# Minibinder variants against the ZBTB24 BTB domain

The starting design is a 68-residue minibinder that lays two helices across strands and loops of its target, the BTB domain of human zinc finger and BTB domain-containing protein 24 (ZBTB24). All structures and binding effects here are computed, and none has been tested experimentally.

Target sequence: GQLVVHSDAHSDTVLASFEDQRKKGFLCDITLIVENVHFRAHKALLAASSEYFSMMFAEEGEIGQSIYMLEGMVADTFGILLEFIYTGYLHASEKSTEQILATAQFLKVYDLVKAYTDFQNNHS

Starting design: QKALEEFQKKHYKTEQAFENLEKELEDELDSGLNAEEAERLIKETKEVMKNYQKRMKKKEKKMLEKLN

Predicted structure:
Amino acid sequence: GQLVVHSDAHSDTVLASFEDQRKKGFLCDITLIVENVHFRAHKALLAASSEYFSMMFAEEGEIGQSIYMLEGMVADTFGILLEFIYTGYLHASEKSTEQILATAQFLKVYDLVKAYTDFQNNHS
Amino acid sequence: QKALEEFQKKHYKTEQAFENLEKELEDELDSGLNAEEAERLIKETKEVMKNYQKRMKKKEKKMLEKLN
Repeated sequence: GQLVVHSDAHSDTVLASFEDQRKKGFLCDITLIVENVHFRAHKALLAASSEYFSMMFAEEGEIGQSIYMLEGMVADTFGILLEFIYTGYLHASEKSTEQILATAQFLKVYDLVKAYTDFQNNHS
Repeated sequence: QKALEEFQKKHYKTEQAFENLEKELEDELDSGLNAEEAERLIKETKEVMKNYQKRMKKKEKKMLEKLN
């Protein structure tokens, strides 16, 4: 016979491993330059979390780029979004949340926008 | 004039980001691990920086013309 087995923790375990890889620069295939800082990351994870990056990488064709500039974006804000993408946690001061939301909307990171909106509705 | 100074300061900071990335990639190349990939990334970084510098020189020229 056949069996179906499920692990509730599997997705969190895999995501934590990607975060560890990102911190080490391991298997990262993209570098994003924002202001005076650069960030190493994984294209697949960015595209899965952000429609902006999904569309950007879809336009690459056969030969993709590894170095991208994100002009007009604030480095600290992008770093916070990147952490959310890799962990599901948003660690930010209340004074920076408007900028973070605007950036998440621009990058079409819909899970962040929904998570924060749900948070505001439950703590108003 | 103040807008020009802020533009030049931001441009300088961005160039520092490119230089820091190049230094990191040079260190990876010297380590020998994934040297072929590191060399490719160094070339790509220089190309991206060159194109960025061209765009910024055009913007700076236009700002200077408005001051005169």

On binder helix 1, Ala17, Phe18 and Leu21 cover a largely nonpolar patch, while Glu24 and Glu28 pair with target His38 and Arg40, respectively. Helix 2 runs along target Gln65 to Glu71. Changes always refer to the binder, and each variant is built on and compared with the baseline, the best design so far.

1. A17M, L21F and R40V replace an alanine against target Asn36 and Val37, a leucine against target Thr31, His38 and Ile67, and an arginine hydrogen-bonded to target Ser66. In the prediction, the changes seem to hurt. No reliable bound arrangement emerges, possibly because the larger side chains crowd helix 1 off the surface.

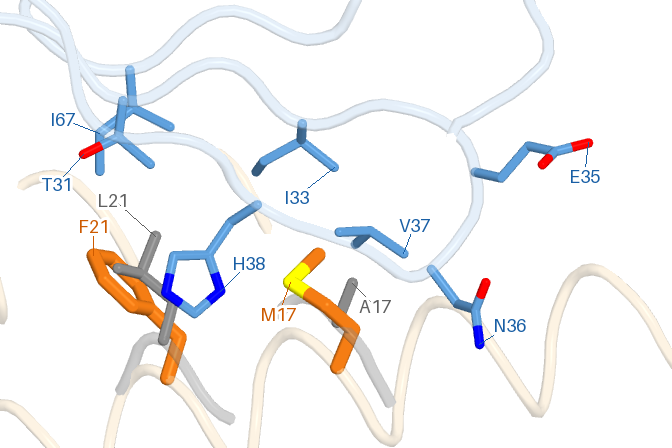
A17M and L21F near target Thr31, Asn36, Val37, His38 and Ile67, with old side chains gray, new ones orange and target residues blue. Each close-up shows one of several predicted models, with close polar atoms joined by dashes; the description keeps to bonds found in a majority of the models.

2. K9E and K10E reverse the charge of lysines with no lasting target contact, and V48L enlarges a valine touching target Ile67 and Met69. From what the model says, the set likely diminishes binding. Leu48 keeps only target Ile67, and binder Ala17 loses target Val37. Binder Glu10 lands near target Glu35, so charge repulsion may contribute.

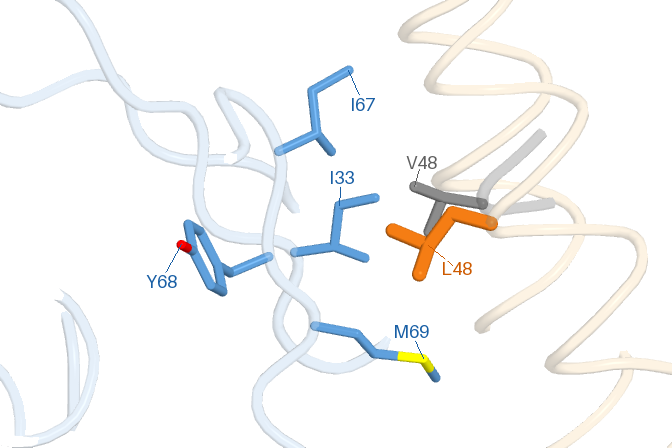
V48L beside target Ile33, Ile67, Tyr68 and Met69.

3. E28A removes a salt bridge to target Arg40, and V48Q puts an amide where valine meets target Ile67 and Met69. The predicted outcome against the baseline is a loss. The binder's placement becomes uncertain; the missing charge pair and a polar group on a greasy surface are both plausible causes.

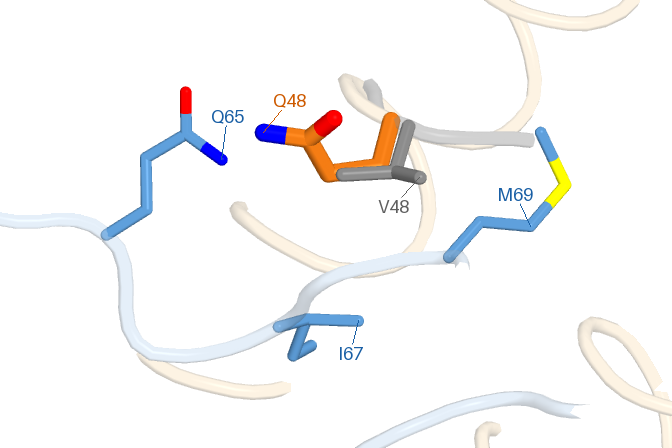
V48Q beside target Gln65, Ile67 and Met69.

4. A17Y, F18K and R55K alter the alanine on target Asn36 and Val37, the ring on target Ile33 and Met69, and the arginine paired with target Glu71. Versus the baseline, this variant is predicted to bind far more weakly. It finds no dependable position. Tyrosine may be too bulky, and charged lysine is a poor substitute for a ring covering hydrophobic residues.

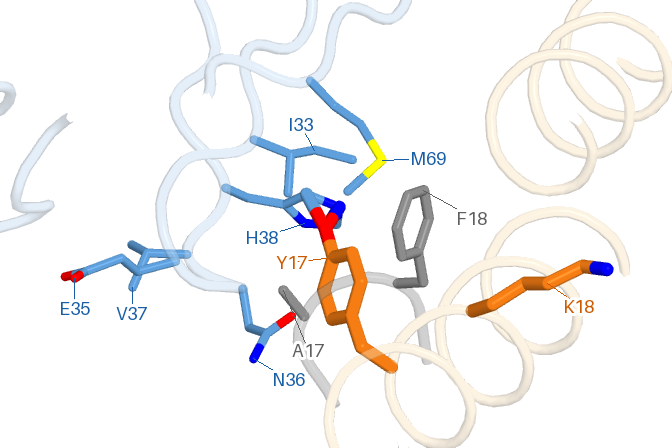
A17Y and F18K with target Ile33, Asn36, Val37 and Met69.

5. A17N replaces the methyl group facing target Asn36 and Val37, and Y52M replaces the ring resting on target Met69. The pair appears to impair modeled binding severely. With no trustworthy complex to inspect, crowding at binder position 17 and the loss of a broad aromatic surface remain guesses.

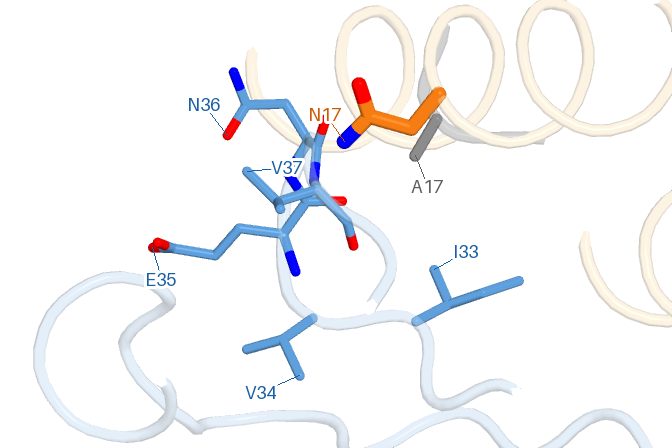
A17N, laid onto the earlier design's pose, near target Glu35, Asn36 and Val37.

6. F18I and L21I reshape the side chains covering target Ile33 and Met69, and Thr31, His38 and Ile67. E44D shortens a glutamate that lies along target Gln65 to Ile67 and hydrogen-bonds to the backbone there. What the variant does to predicted binding is reduce it sharply. The model cannot place it with confidence. Isoleucine branches close to the helix backbone and may fit poorly, while aspartate has less reach.

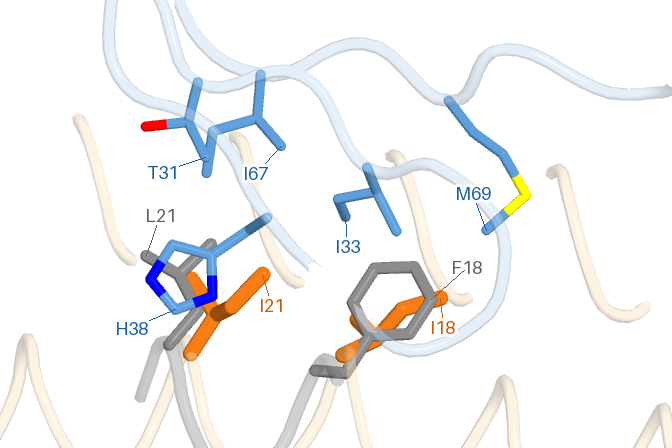
L21I and F18I facing target Thr31, Ile33, His38, Ile67 and Met69.

7. A17Q enlarges the alanine beside target Asn36 and Val37, while R40A and E44I remove hydrogen bonds to target Ser66 and to the backbone of Ser66 and Ile67. These changes seem to hurt computed binding badly. The interface is unresolved, though the result fits the idea that binder position 17 has little room.

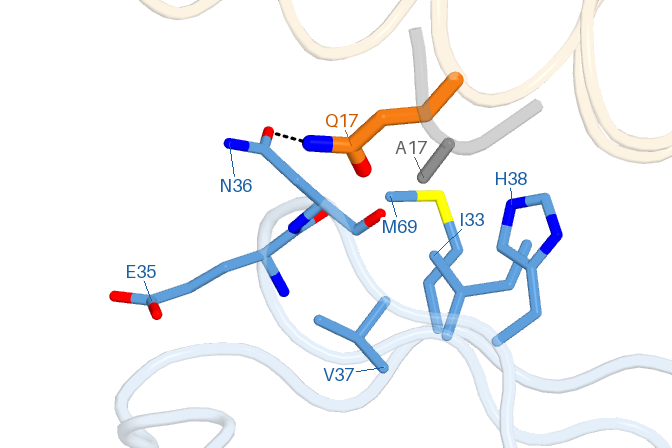
A17Q near target Glu35, Asn36, Val37 and His38.

8. E28M removes the acid paired with target Arg40. R40A trims the binder's own Arg40, bonded to target Ser66, and E44D shortens the side chain reaching the target backbone at Ser66 and Ile67. According to the model, the combination likely diminishes binding greatly. No clear docking results, perhaps because polar anchors on both helices are disturbed at once.

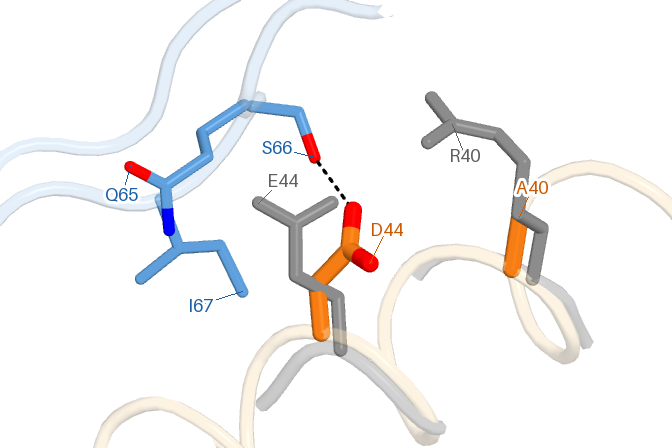
E44D and R40A beside target Gln65, Ser66 and Ile67.

9. L21H and E28W put rings in place of the leucine on target Thr31, His38 and Ile67 and the glutamate paired with target Arg40. With the baseline as the comparison, the computed outcome is a loss. The new contacts are uncertain. Histidine is probably a poorer match for the leucine's site, and tryptophan cannot form a salt bridge.

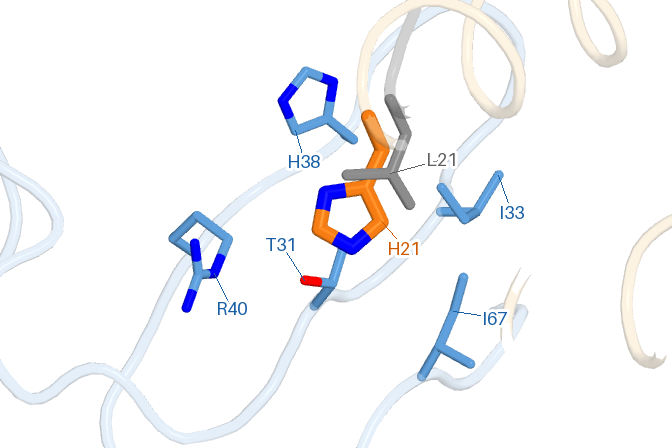
L21H among target Thr31, Ile33, His38 and Ile67.

10. A17G removes the methyl group against target Asn36 and Val37, E26Q neutralizes a residue with no stable target partner, and V48L lengthens the valine on target Ile67 and Met69. The set appears to improve predicted binding, and all three changes enter the baseline. Gly17 only grazes target Ile33 and Glu35 to Val37, and Leu48 meets target Ile67 and Tyr68. Binder Lys13 gains a salt bridge to target Glu35, and binder Asn20 hydrogen-bonds to the backbone of target Asn36. Glycine may let helix 1 settle closer, but its effect is not isolated. V48L also occurs in variant 2, so it does not guarantee a gain.

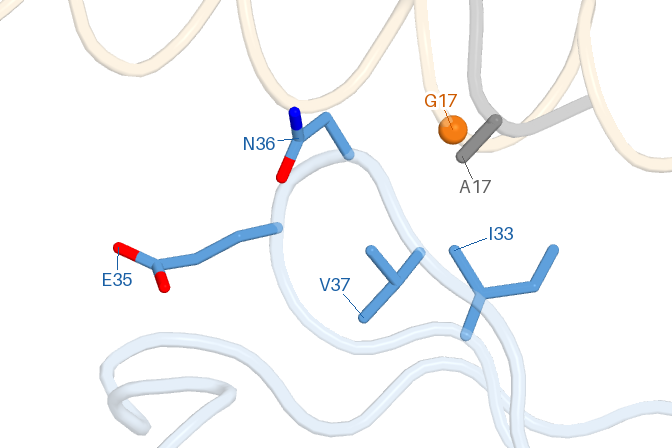
A17G facing target Ile33, Glu35, Asn36 and Val37.

11. E24F replaces a glutamate bonded to target His38 and Arg40, L48F enlarges the leucine on target Ile67 and Tyr68, and Y52F takes the hydroxyl off the ring on target Met69. What this does to modeled binding is reduce it greatly. No convincing complex forms. Lost polar bonds at binder position 24 or excess bulk at 48 could be responsible.

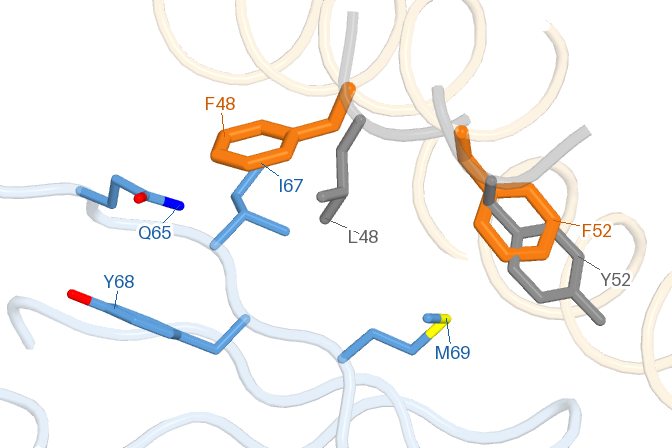
L48F and Y52F near target Ile67, Tyr68 and Met69.

12. G17N adds a side chain where glycine skims the target around Asn36. E44M removes the hydrogen bonds to the target backbone at Ser66 and Ile67, and L48I shifts the branch point of the leucine on target Ile67 and Tyr68. The changes seem to hurt a great deal in the prediction. Placement is again unreliable, and asparagine may undo the close approach that glycine seems to allow.

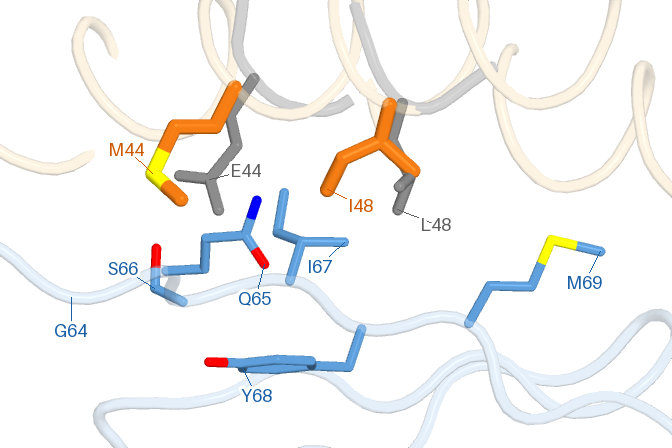
E44M and L48I along target Gln65 to Met69.

13. F18W enlarges the ring on target Ile33 and Met69, and E28Y replaces the acid paired with target Arg40. The model says the pair likely diminishes binding by a wide margin. Trp18 keeps the old partners and adds target Ile67, while Tyr28 makes no lasting contact. Binder Leu41 loses target Ile67, and binder Leu48 picks up target Gln65. The missing salt bridge, or tryptophan disturbing helix 2, may explain the drop.

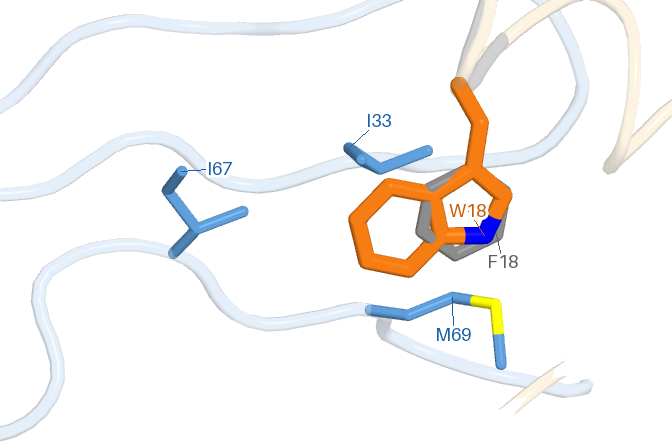
F18W against target Ile33, Ile67 and Met69.

14. T14N changes a threonine that brushes target Glu35 and Met69, L41M a leucine on target Ile67, and E44Y the glutamate bonded to the target backbone at Ser66 and Ile67. The predicted outcome is about a wash, and the baseline stays. Asn14 rests on target Met69, Met41 keeps target Ile67, and Tyr44 lies against target Gln65 and Ile67, hydrogen-bonding to the former. Binder Gln16 gains target Asn36, while binder Arg40 loses its bond to target Ser66. The new contacts may offset those given up.

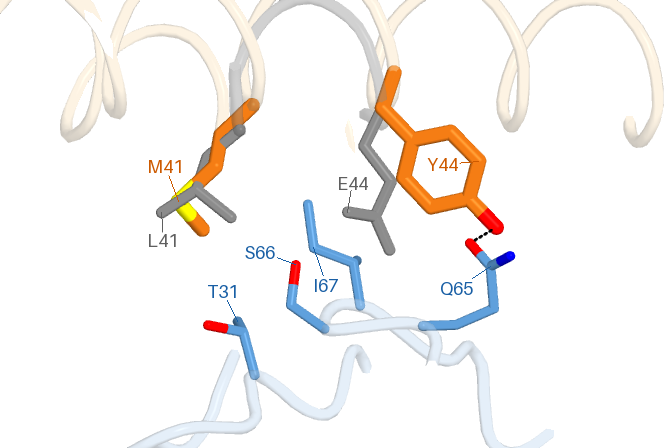
E44Y and L41M with target Thr31, Gln65, Ser66 and Ile67.

15. E22I in helix 1 and L33E in a binder loop change residues that make no consistent contact with the target. Versus the baseline, the variant is predicted to bind tighter, and both changes are carried forward. Neither new residue engages the target, so the contacts do not explain the gain.

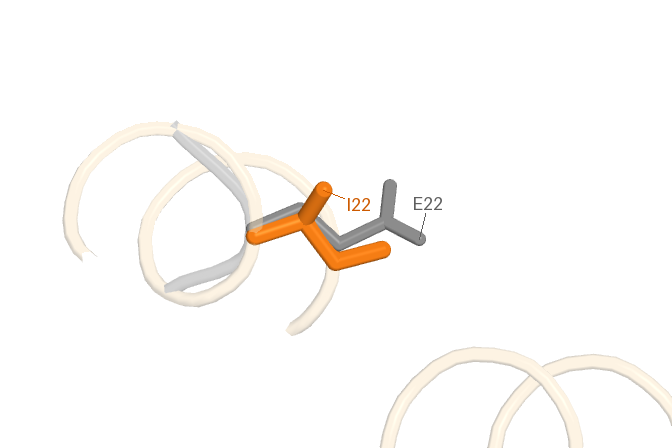
E22I, with no target residue close enough to be drawn.

16. K13T and E28Q remove the charges paired with target Glu35 and Arg40, and L21N puts an amide where leucine meets target Thr31, Ile33, His38 and Ile67. The set appears to impair predicted binding heavily. The model settles on no bound position, plausibly because salt bridges and central hydrophobic packing disappear together.

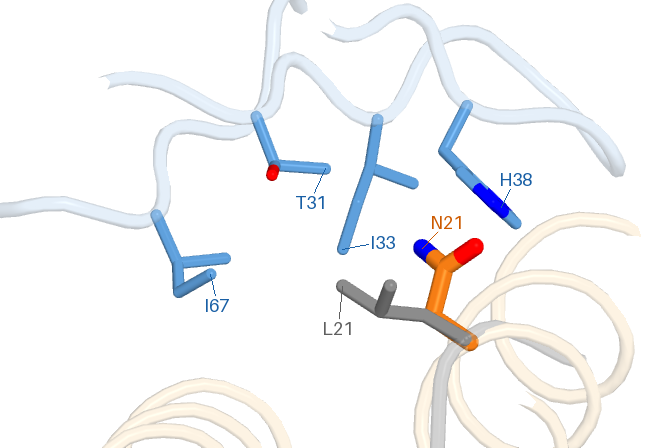
L21N, laid onto the earlier design's pose, near target Thr31, Ile33, His38 and Ile67.

The best design overall is variant 15, which carries A17G, E22I, E26Q, L33E and V48L. Its interface is modeled with confidence, and it is predicted to bind far better than the starting design.

Final design: QKALEEFQKKHYKTEQGFENLIKELQDELDSGENAEEAERLIKETKELMKNYQKRMKKKEKKMLEKLN

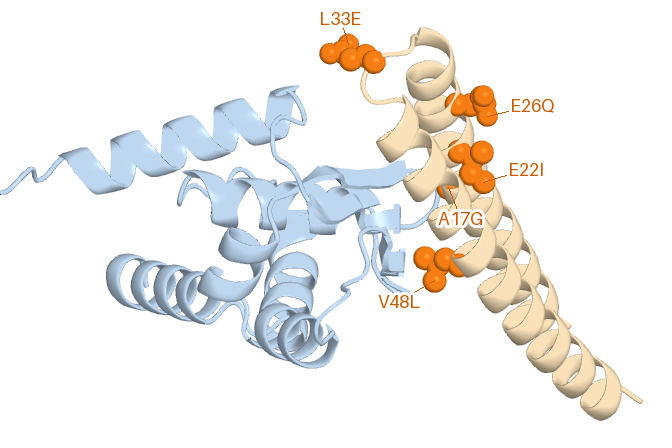
The whole final complex, with the target pale blue, the binder pale orange and side chains that differ from the start as orange spheres.

The predictions favor a hydrophobic center of moderate bulk: binder Phe18 on target Ile33 and Met69, Leu21 among target Thr31, Ile33, His38 and Ile67, Leu48 on target Ile67 and Tyr68, and Tyr52 on target Met69. They also favor a very small residue at binder position 17, opposite the target's Glu35–Asn36 loop.

Around that center, the favored pattern is complementary charge: binder Lys13 to target Glu35, binder Glu24 and Glu28 to target Arg40, and binder Arg55 to target Glu71. Binder Asn20, Arg40 and Glu44 add hydrogen bonds, although tyrosine at 44 is tolerated in one combination.

Because every variant combines changes, advice on single positions is inference. Within that limit, the predictions argue against anything larger than alanine at binder position 17, polar or bulkier replacements in the hydrophobic center, loss of the acids facing target Arg40, and new negative charge near target Glu35.